# Reading a minibinder's interface with uridine phosphorylase

The starting design is a helical minibinder of 72 residues that lies against uridine phosphorylase from Bacillales. None of these binders has been made or tested; structures and binding effects alike are predictions.

Target sequence: MCTAVRWHQTLSISLLAAEPTYLFKLDIFGGLSSTIQYGDILIVSAAQMQDGVSHWYLPDQTLVEADKELVEAACRYCEQKGYSYIKGHVVSMGAMLMETHNMVKEWSLADFLGVDMETATTLAIAHKFNKRAVGLLNLSDHLLHGDTLYSYTKDRELIESETDKAIRDVALYLSSKFY

Starting binder: MTKQEKVDVMAEAVAYPEKILAGLARLVKEGGVDPVEALKIAFDFMEEVFDEGLTSEEAKEEGKKYFSKIFN

This is the structural model for those sequences.
């Protein structure tokens, strides 16, 4: 395992000018809904705070919302570009290796679209410091269907790579529009 | 910031992901780079040069070569 893999997984980007205003969380997620397909951009509208870090920034909450205008603009841009996307909630947790079949089932029944590690923290930092943030996530494993590293194919690898390019295009568009 | 300083900051940022926010911030605040352009520069590196198989030192060296062509 090398540093290059971590670069792909956990990117938070802050634009700093005289008045820095937004953070983007560009990462991967585990799928929890039958409505999600490989190649969908997950545009995160809110994150459940189960990561153990985000509550230090927002101690009286359990859910943190993304910036509504950034979310709506990302959706519209995806529609204009023909990018496949879904909008909704994720749960962010800090112990990915401790995921159980029962946890996945519970989150799916609560209508979370996906699970990740850091989106709740990114959104919480943004709220704490009066910045605007949105998560743009790529599907790595469809947990509801039991996909594993052993089901990884060359076609899935290509889809993941093309989706990462689309996610970066969305992030750059939002930066240009709202800076 | 000098050209060499901009190159070094960005090469470190692409080699060590935990440094990307600080690197971009410094490029903007001290380097006078437009924030959207700084982001684009990093994304272009990711699309044109970056390989998941690179070690941190290999990514840093590729970054030095790439960013030397970008900054004045």
């Amino acid at each position: 395992m090398c540093t290059a893999v971590r670069w792909h997984q956990t990117l938070s980007i802050s634009l700093l000018a005289a008045e820095p205003t937004y953070l983007f969380k560009l990462d991967i997620f585990g799928g929890l809904s039958s409505t999600i397909q490989y190649g969908d951009i997950l545009i995160v509208s809110a994150a459940q705070m189960q990561d153990g870090v985000s509550h230090w920034y927002l101690p009286d909450q359990t859910l943190v919302e993304a910036d509504k205008e950034l979310v709506e603009a990302a959706c519209r841009y995806c529609e204009q570009k023909g990018y496949s996307y879904i909008k909704g909630h994720v749960v962010s947790m800090g112990a990915m290796l401790m995921e159980t079949h029962n946890m996945v089932k519970e989150w799916s029944l609560a209508d979370f679209l996906g699970v990740d590690m850091e989106t709740a923290t990114t959104l919480a930092i943004a709220h704490k410091f009066n910045k605007r943030a949105v998560g743009l996530l790529n599907l790595s494993d469809h947990l509801l269907h039991g996909d594993t590293l052993y089901s990884y194919t060359k076609d899935r690898e290509l889809i993941e790579s093309e989706t990462d390019k689309a996610i970066r295009d969305v992030a750059l568009y939002l930066s240009s529009k709202f800076y | 910031m000098t050209k060499q300083e901009k190159v070094d900051v960005m090469a470190e940022a692409v080699a060590y992901p935990e440094k990307i926010l600080a690197g971009l911030a410094r490029l903007v605040k001290e380097g006078g780079v437009d924030p959207v352009e700084a982001l684009k520069i990093a994304f272009d590196f990711m699309e044109e040069v970056f390989d998941e198989g690179l070690t941190s030192e290999e990514a840093k060296e590729e970054g030095k070569k790439y960013f030397s062509k970008i900054f004045n």

The binder's third helix supplies most of the contact. Its P35, V36, L39 and K40 cover the target's surface from L172 to Y179, its F43 sits among target L26, R168, A171 and L172, and its E47 forms a salt bridge with R168. Binder I20, M46 and F50 gather around target W7, while binder L21 and V28 meet target S12 and L16.

## D to E at position 34

Does D to E at position 34 damage binding? It doesn't; predicted binding holds about steady.

In a binder loop, D34 only grazes target Y179. The longer glutamate reaches it with a hydrogen bond but brings no clear gain, perhaps because water is an equally good partner. The starting design remains the current lead.

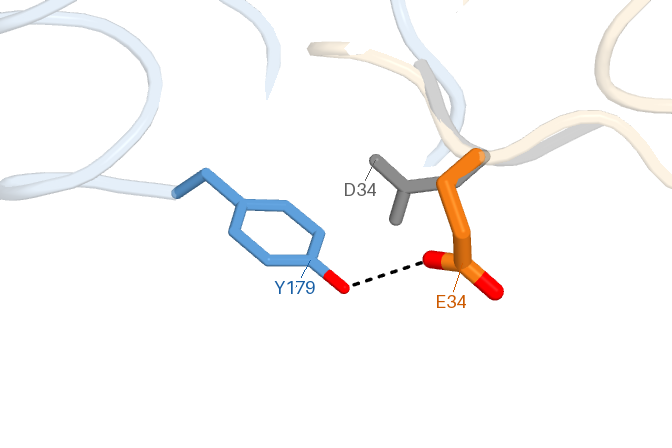
D to E at position 34 beside target Y179, with the old side chain gray, the new one orange and the target's residues blue. The close-ups each come from a single predicted structure, whose polar contacts are dashed; some don't hold up in repeat predictions, and the text doesn't count them.

## E to N at position 47

Does the design with E to N at position 47 bind better or worse than the current lead? Far better, by prediction.

On the third helix, asparagine trades the salt bridge to target R168 for a hydrogen bond and rests against target K165. The binder shifts, bringing its M46 against R168. A shorter side chain may permit a fit worth more than the charge pair. This edit is carried forward.

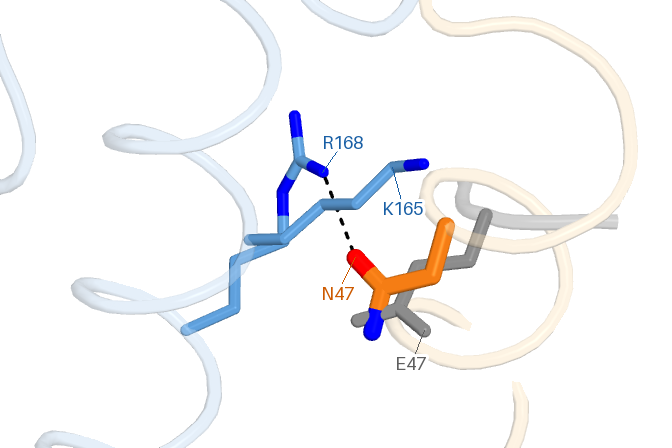
E to N at position 47, with target K165 and R168.

## K to Y at position 40

Does K to Y at position 40 raise affinity? No, predicted affinity falls sharply.

Binder K40, on the third helix, lies against target L172. With tyrosine, the binder has no reliable placement, so there are no new contacts to read. A rigid ring may not fit where a flexible chain does. Lysine stays.

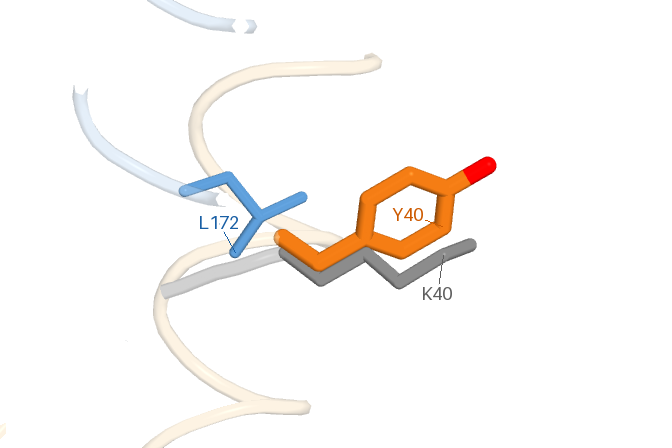
K to Y at position 40, laid onto the earlier design's pose beside target L172.

## D to H at position 34

Does D to H at position 34 harm binding? It doesn't; modelled binding improves.

Where the loop's aspartate hardly reaches target Y179, histidine packs against it. Since glutamate's hydrogen bond made little difference, contact between rings plausibly explains the gain. H34 joins N47 in the current lead.

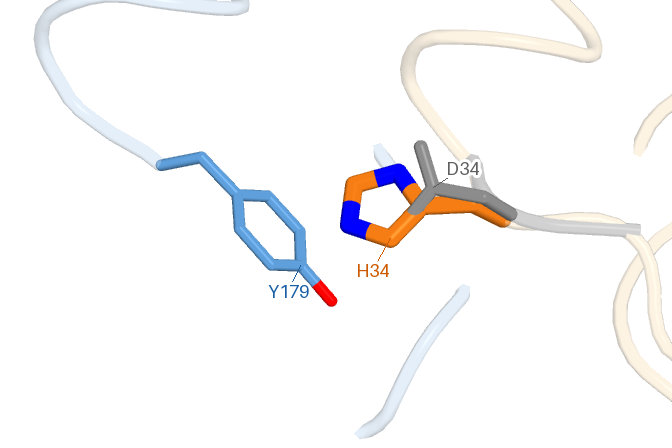
D to H at position 34, with target Y179.

## L to N at position 21

Is binding better or worse with L to N at position 21? Better; it is predicted to strengthen.

Leucine on the binder's second helix leans on target S12, whereas asparagine hydrogen-bonds to that strand residue's backbone. Farther away, binder D51 gains a hydrogen bond to target S161 and a salt bridge with target K165. Both the local and the distant bonds may contribute. The current lead takes up N21.

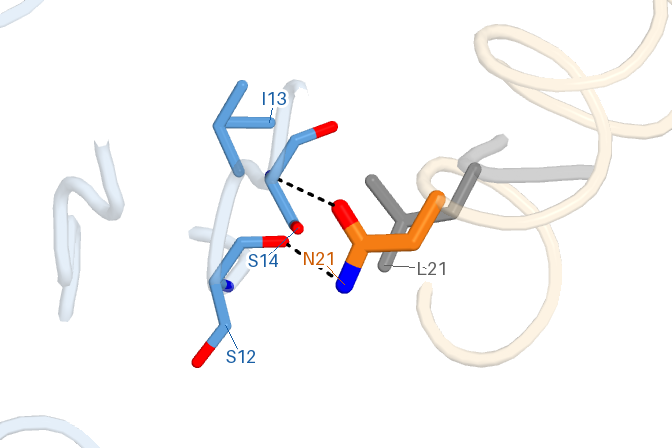
L to N at position 21, with target S12, I13 and S14.

## F to W at position 43

Is F to W at position 43 a gain in affinity? No, computed affinity drops steeply.

Tryptophan keeps phenylalanine's contacts with target L26, R168 and A171 and also touches L11 and L172. However, binder D51 loses its bonds to target S161 and K165, and binder E52 approaches the similarly charged target E160 and D164. The larger ring seems to add local contact at the expense of the wider interface. F43 stays.

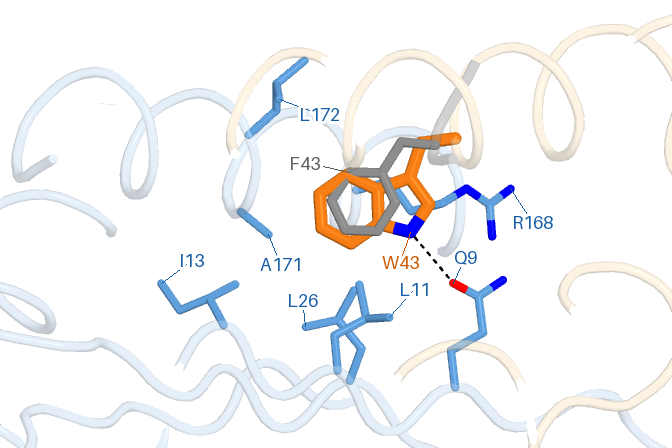
F to W at position 43, with target Q9, L11, I13, L26, R168, A171 and L172.

## L to S at position 39

Does L to S at position 39 damage binding? It does; predicted binding suffers.

From the third helix, L39 spans target I13 on a strand and L172 on a helix. Small, polar serine loses I13 and only brushes L172, probably leaving this hydrophobic patch poorly covered. The current lead keeps leucine.

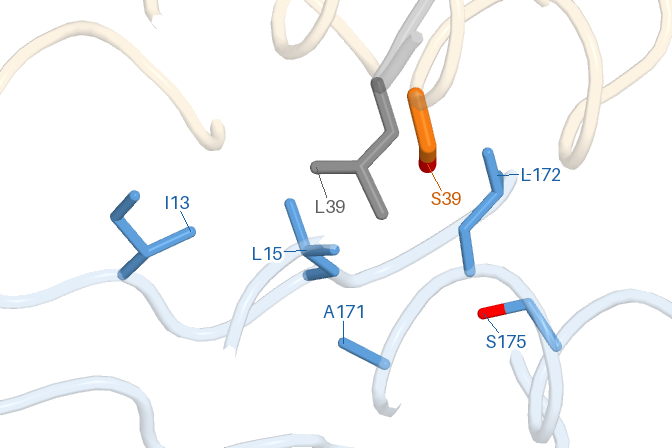
L to S at position 39, with target I13, L15, A171, L172 and S175.

## G to V at position 53

Would a design with G to V at position 53 bind better or worse? Much worse, in the prediction.

This loop glycine skims target A4, and valine finds no lasting contact. The binder shifts: its M46 meets target L11 and its F50 meets target Q9 and R168, but its N47 leaves target K165 and its D51 loses the bond to target S161. Glycine may allow a backbone shape that branched valine resists. The edit is dropped.

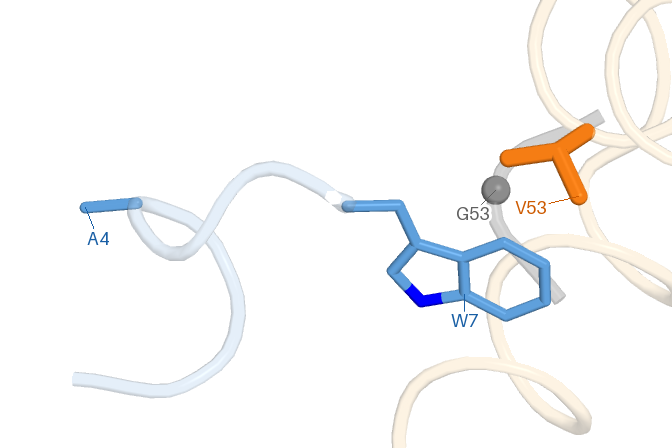
G to V at position 53, with target A4 and W7.

## N to Q at position 47

Does N to Q at position 47 increase affinity? No, a large loss is predicted.

Glutamine still hydrogen-bonds to target R168 but no longer rests on K165. Binder M46 also loses R168, and binder D51 loses its bonds to target S161 and K165. Glutamine and glutamate are both a carbon longer than asparagine and both fare much worse, suggesting that length matters more here than simply removing a charge. N47 stays.

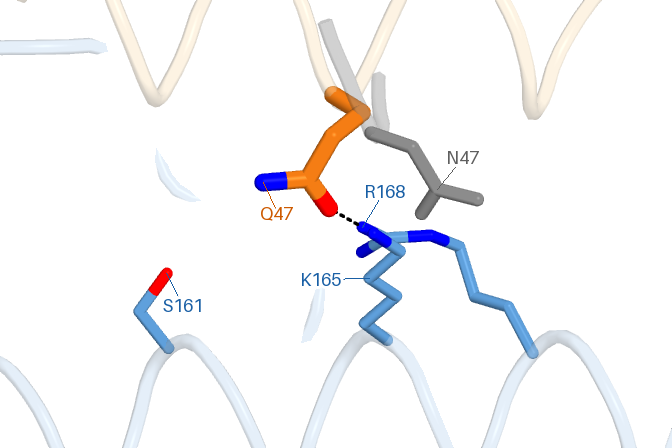
N to Q at position 47, with target S161, K165 and R168.

## H to F at position 34

Does H to F at position 34 hurt binding? It does; modelled binding weakens.

Phenylalanine makes only glancing contact with target Y179, and binder V36 loses its hold on that tyrosine too. A ring alone is apparently insufficient, and histidine's smaller size or polarity may help it settle here. The current lead retains H34.

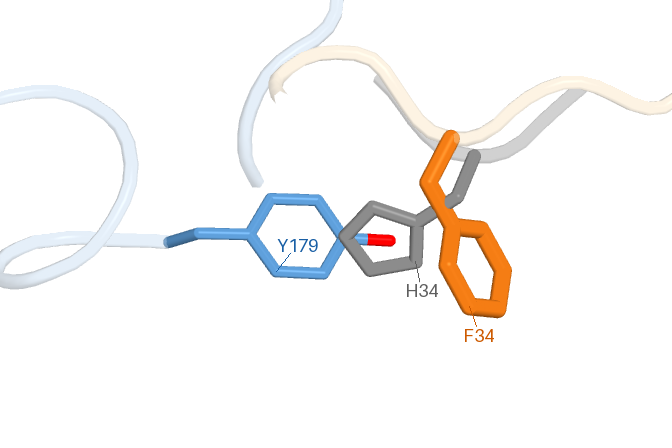
H to F at position 34, with target Y179.

## P to M at position 35

Does P to M at position 35 make a better or worse binder? Worse; expected binding drops.

At the start of the third helix, proline touches target L15 and Y179. Methionine keeps both and adds I13, but binder L39 loses target L172. That loss, or the loss of proline's rigidity, may outweigh the added reach. Proline stays.

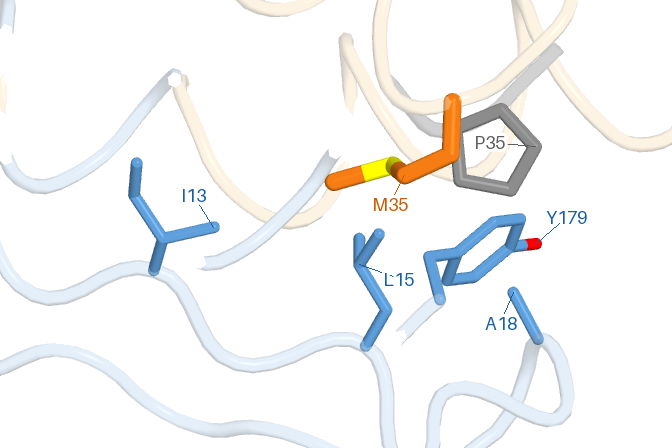
P to M at position 35, with target I13, L15, A18 and Y179.

## L to F at position 39

Does L to F at position 39 bring higher affinity? No, it lowers predicted affinity.

Phenylalanine keeps target I13 and reaches F24 and S175, but gives up L172. Serine also loosened that contact, so leucine's intermediate size may be what lets it cover I13 and L172 together. The current lead is unchanged.

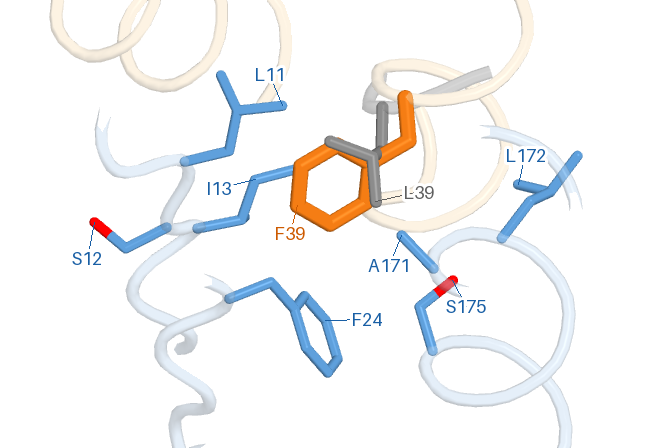
L to F at position 39, with target L11, S12, I13, F24, A171, L172 and S175.

## P to A at position 17

Does P to A at position 17 impair binding? It does; computed binding suffers badly.

Proline in the binder's second helix sits against target W7, while alanine merely brushes W7 and L11. Elsewhere, binder P35, M46 and F50 pick up target A17, L11 and R168, respectively, and binder D51 loses its bond to target S161. Proline probably provides both a surface for the tryptophan and a useful backbone constraint. It is retained.

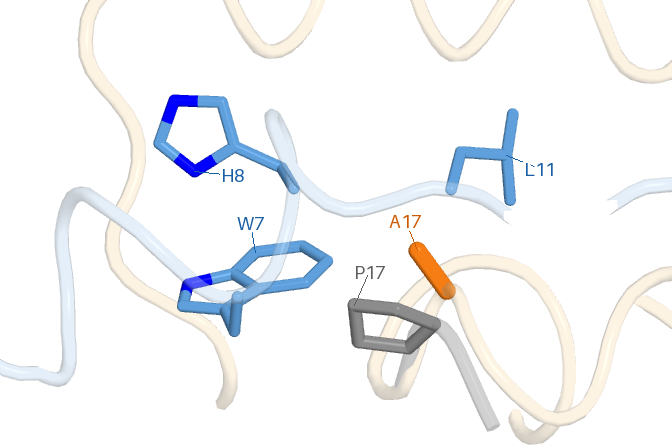
P to A at position 17, with the old binder laid onto the new pose near target W7, H8 and L11.

## F to D at position 43

Is F to D at position 43 better or worse for binding? Far worse, the prediction says.

Binder F43 nestles against target L26, R168 and A171, but with aspartate no dependable bound arrangement emerges. Burying a small charged group in this largely nonpolar space is likely costly, even beside an arginine. The edit is discarded.

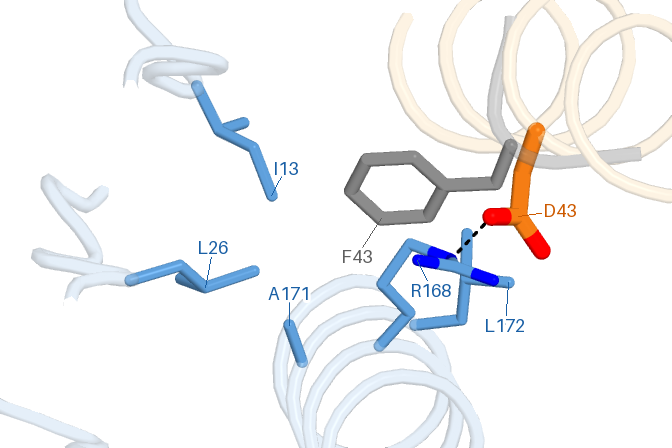
F to D at position 43, with target I13, L26, R168, A171 and L172.

## A to G at position 15

Is A to G at position 15 a gain in affinity? No, predicted affinity is essentially unchanged.

Neither residue at this site on the binder's first helix keeps contact with the target. Glycine can destabilize a helix, but no clear penalty appears here. The current lead keeps alanine.

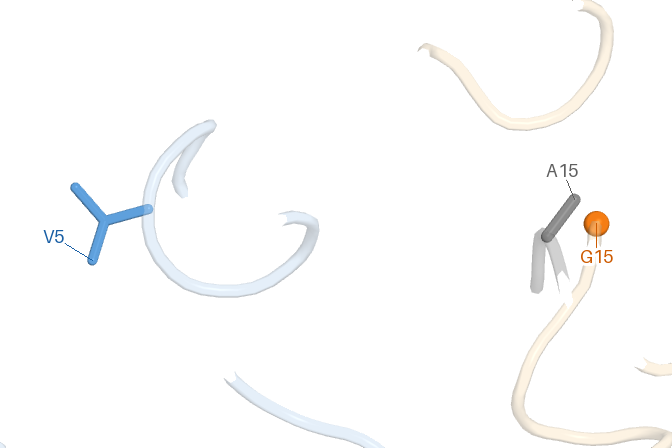
A to G at position 15, with target V5.

## F to Q at position 43

Does F to Q at position 43 damage binding? It does; predicted binding falls a long way.

Without the ring against target L26, R168 and A171, the binder again cannot be placed with confidence. Glutamine is neutral, so aspartate's charge is unlikely to be the whole problem. Both polar residues lack the broad hydrophobic face this site seems to need. F43 remains.

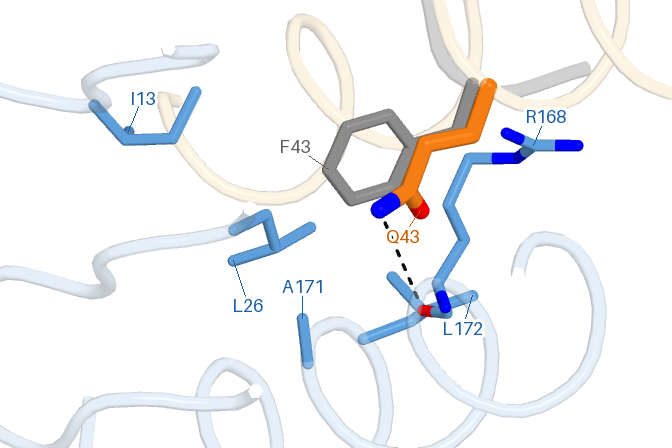
F to Q at position 43, with target I13, L26, R168, A171 and L172.

## E to N at position 18

Does E to N at position 18 leave binding better or worse? Neither; it is modelled as about the same.

On the binder's second helix, neither side chain engages the target consistently, which may be why removing the charge matters so little. The edit is not carried forward.

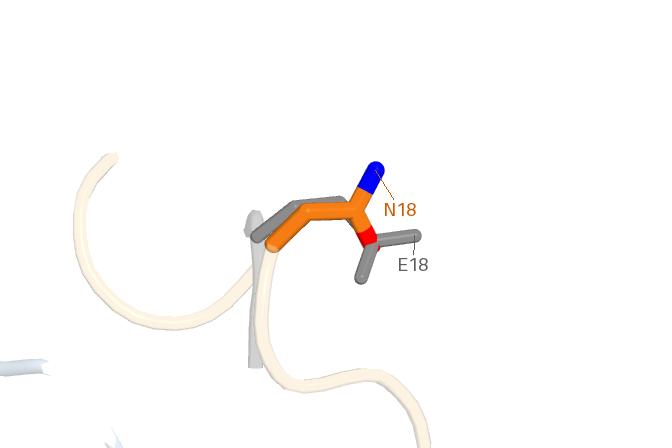
E to N at position 18, with no target residue close enough to be drawn.

## The resulting design

The best design carries E to N at position 47, D to H at position 34 and L to N at position 21. It is predicted to bind far better than the start, with a confidently modelled interface.

Final binder: MTKQEKVDVMAEAVAYPEKINAGLARLVKEGGVHPVEALKIAFDFMNEVFDEGLTSEEAKEEGKKYFSKIFN

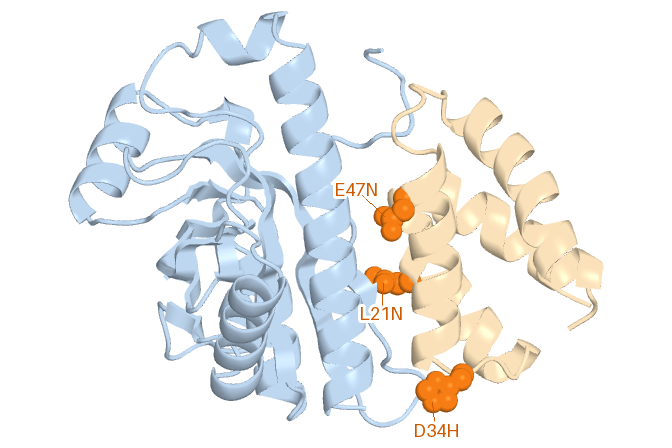
The whole final complex, with the target pale blue, the binder pale orange and the side chains that differ from the start as orange spheres.

What, then, does this target want from a binder? The predictions favor a closely sized hydrophobic core, with binder F43 against target L26, R168 and A171, and binder L39 between target I13 and L172. They also favor keeping binder K40 on target L172, a histidine at position 34 on target Y179, and prolines at positions 17 and 35 on target W7 and L15, respectively.

Around that core, they favor short polar side chains: binder N21 at the backbone of target S12, and binder N47 at target K165 and R168. Binder D51 is never edited, but its bonds to target S161 and K165 appear with one gain and are partly or wholly lost in several large declines.

The predictions argue against larger rings or polar residues at binder positions 39 and 43, longer side chains at 47, tyrosine at 40, phenylalanine at 34 and valine in place of G53. Added contact tends to be a poor trade when it disturbs the fit elsewhere.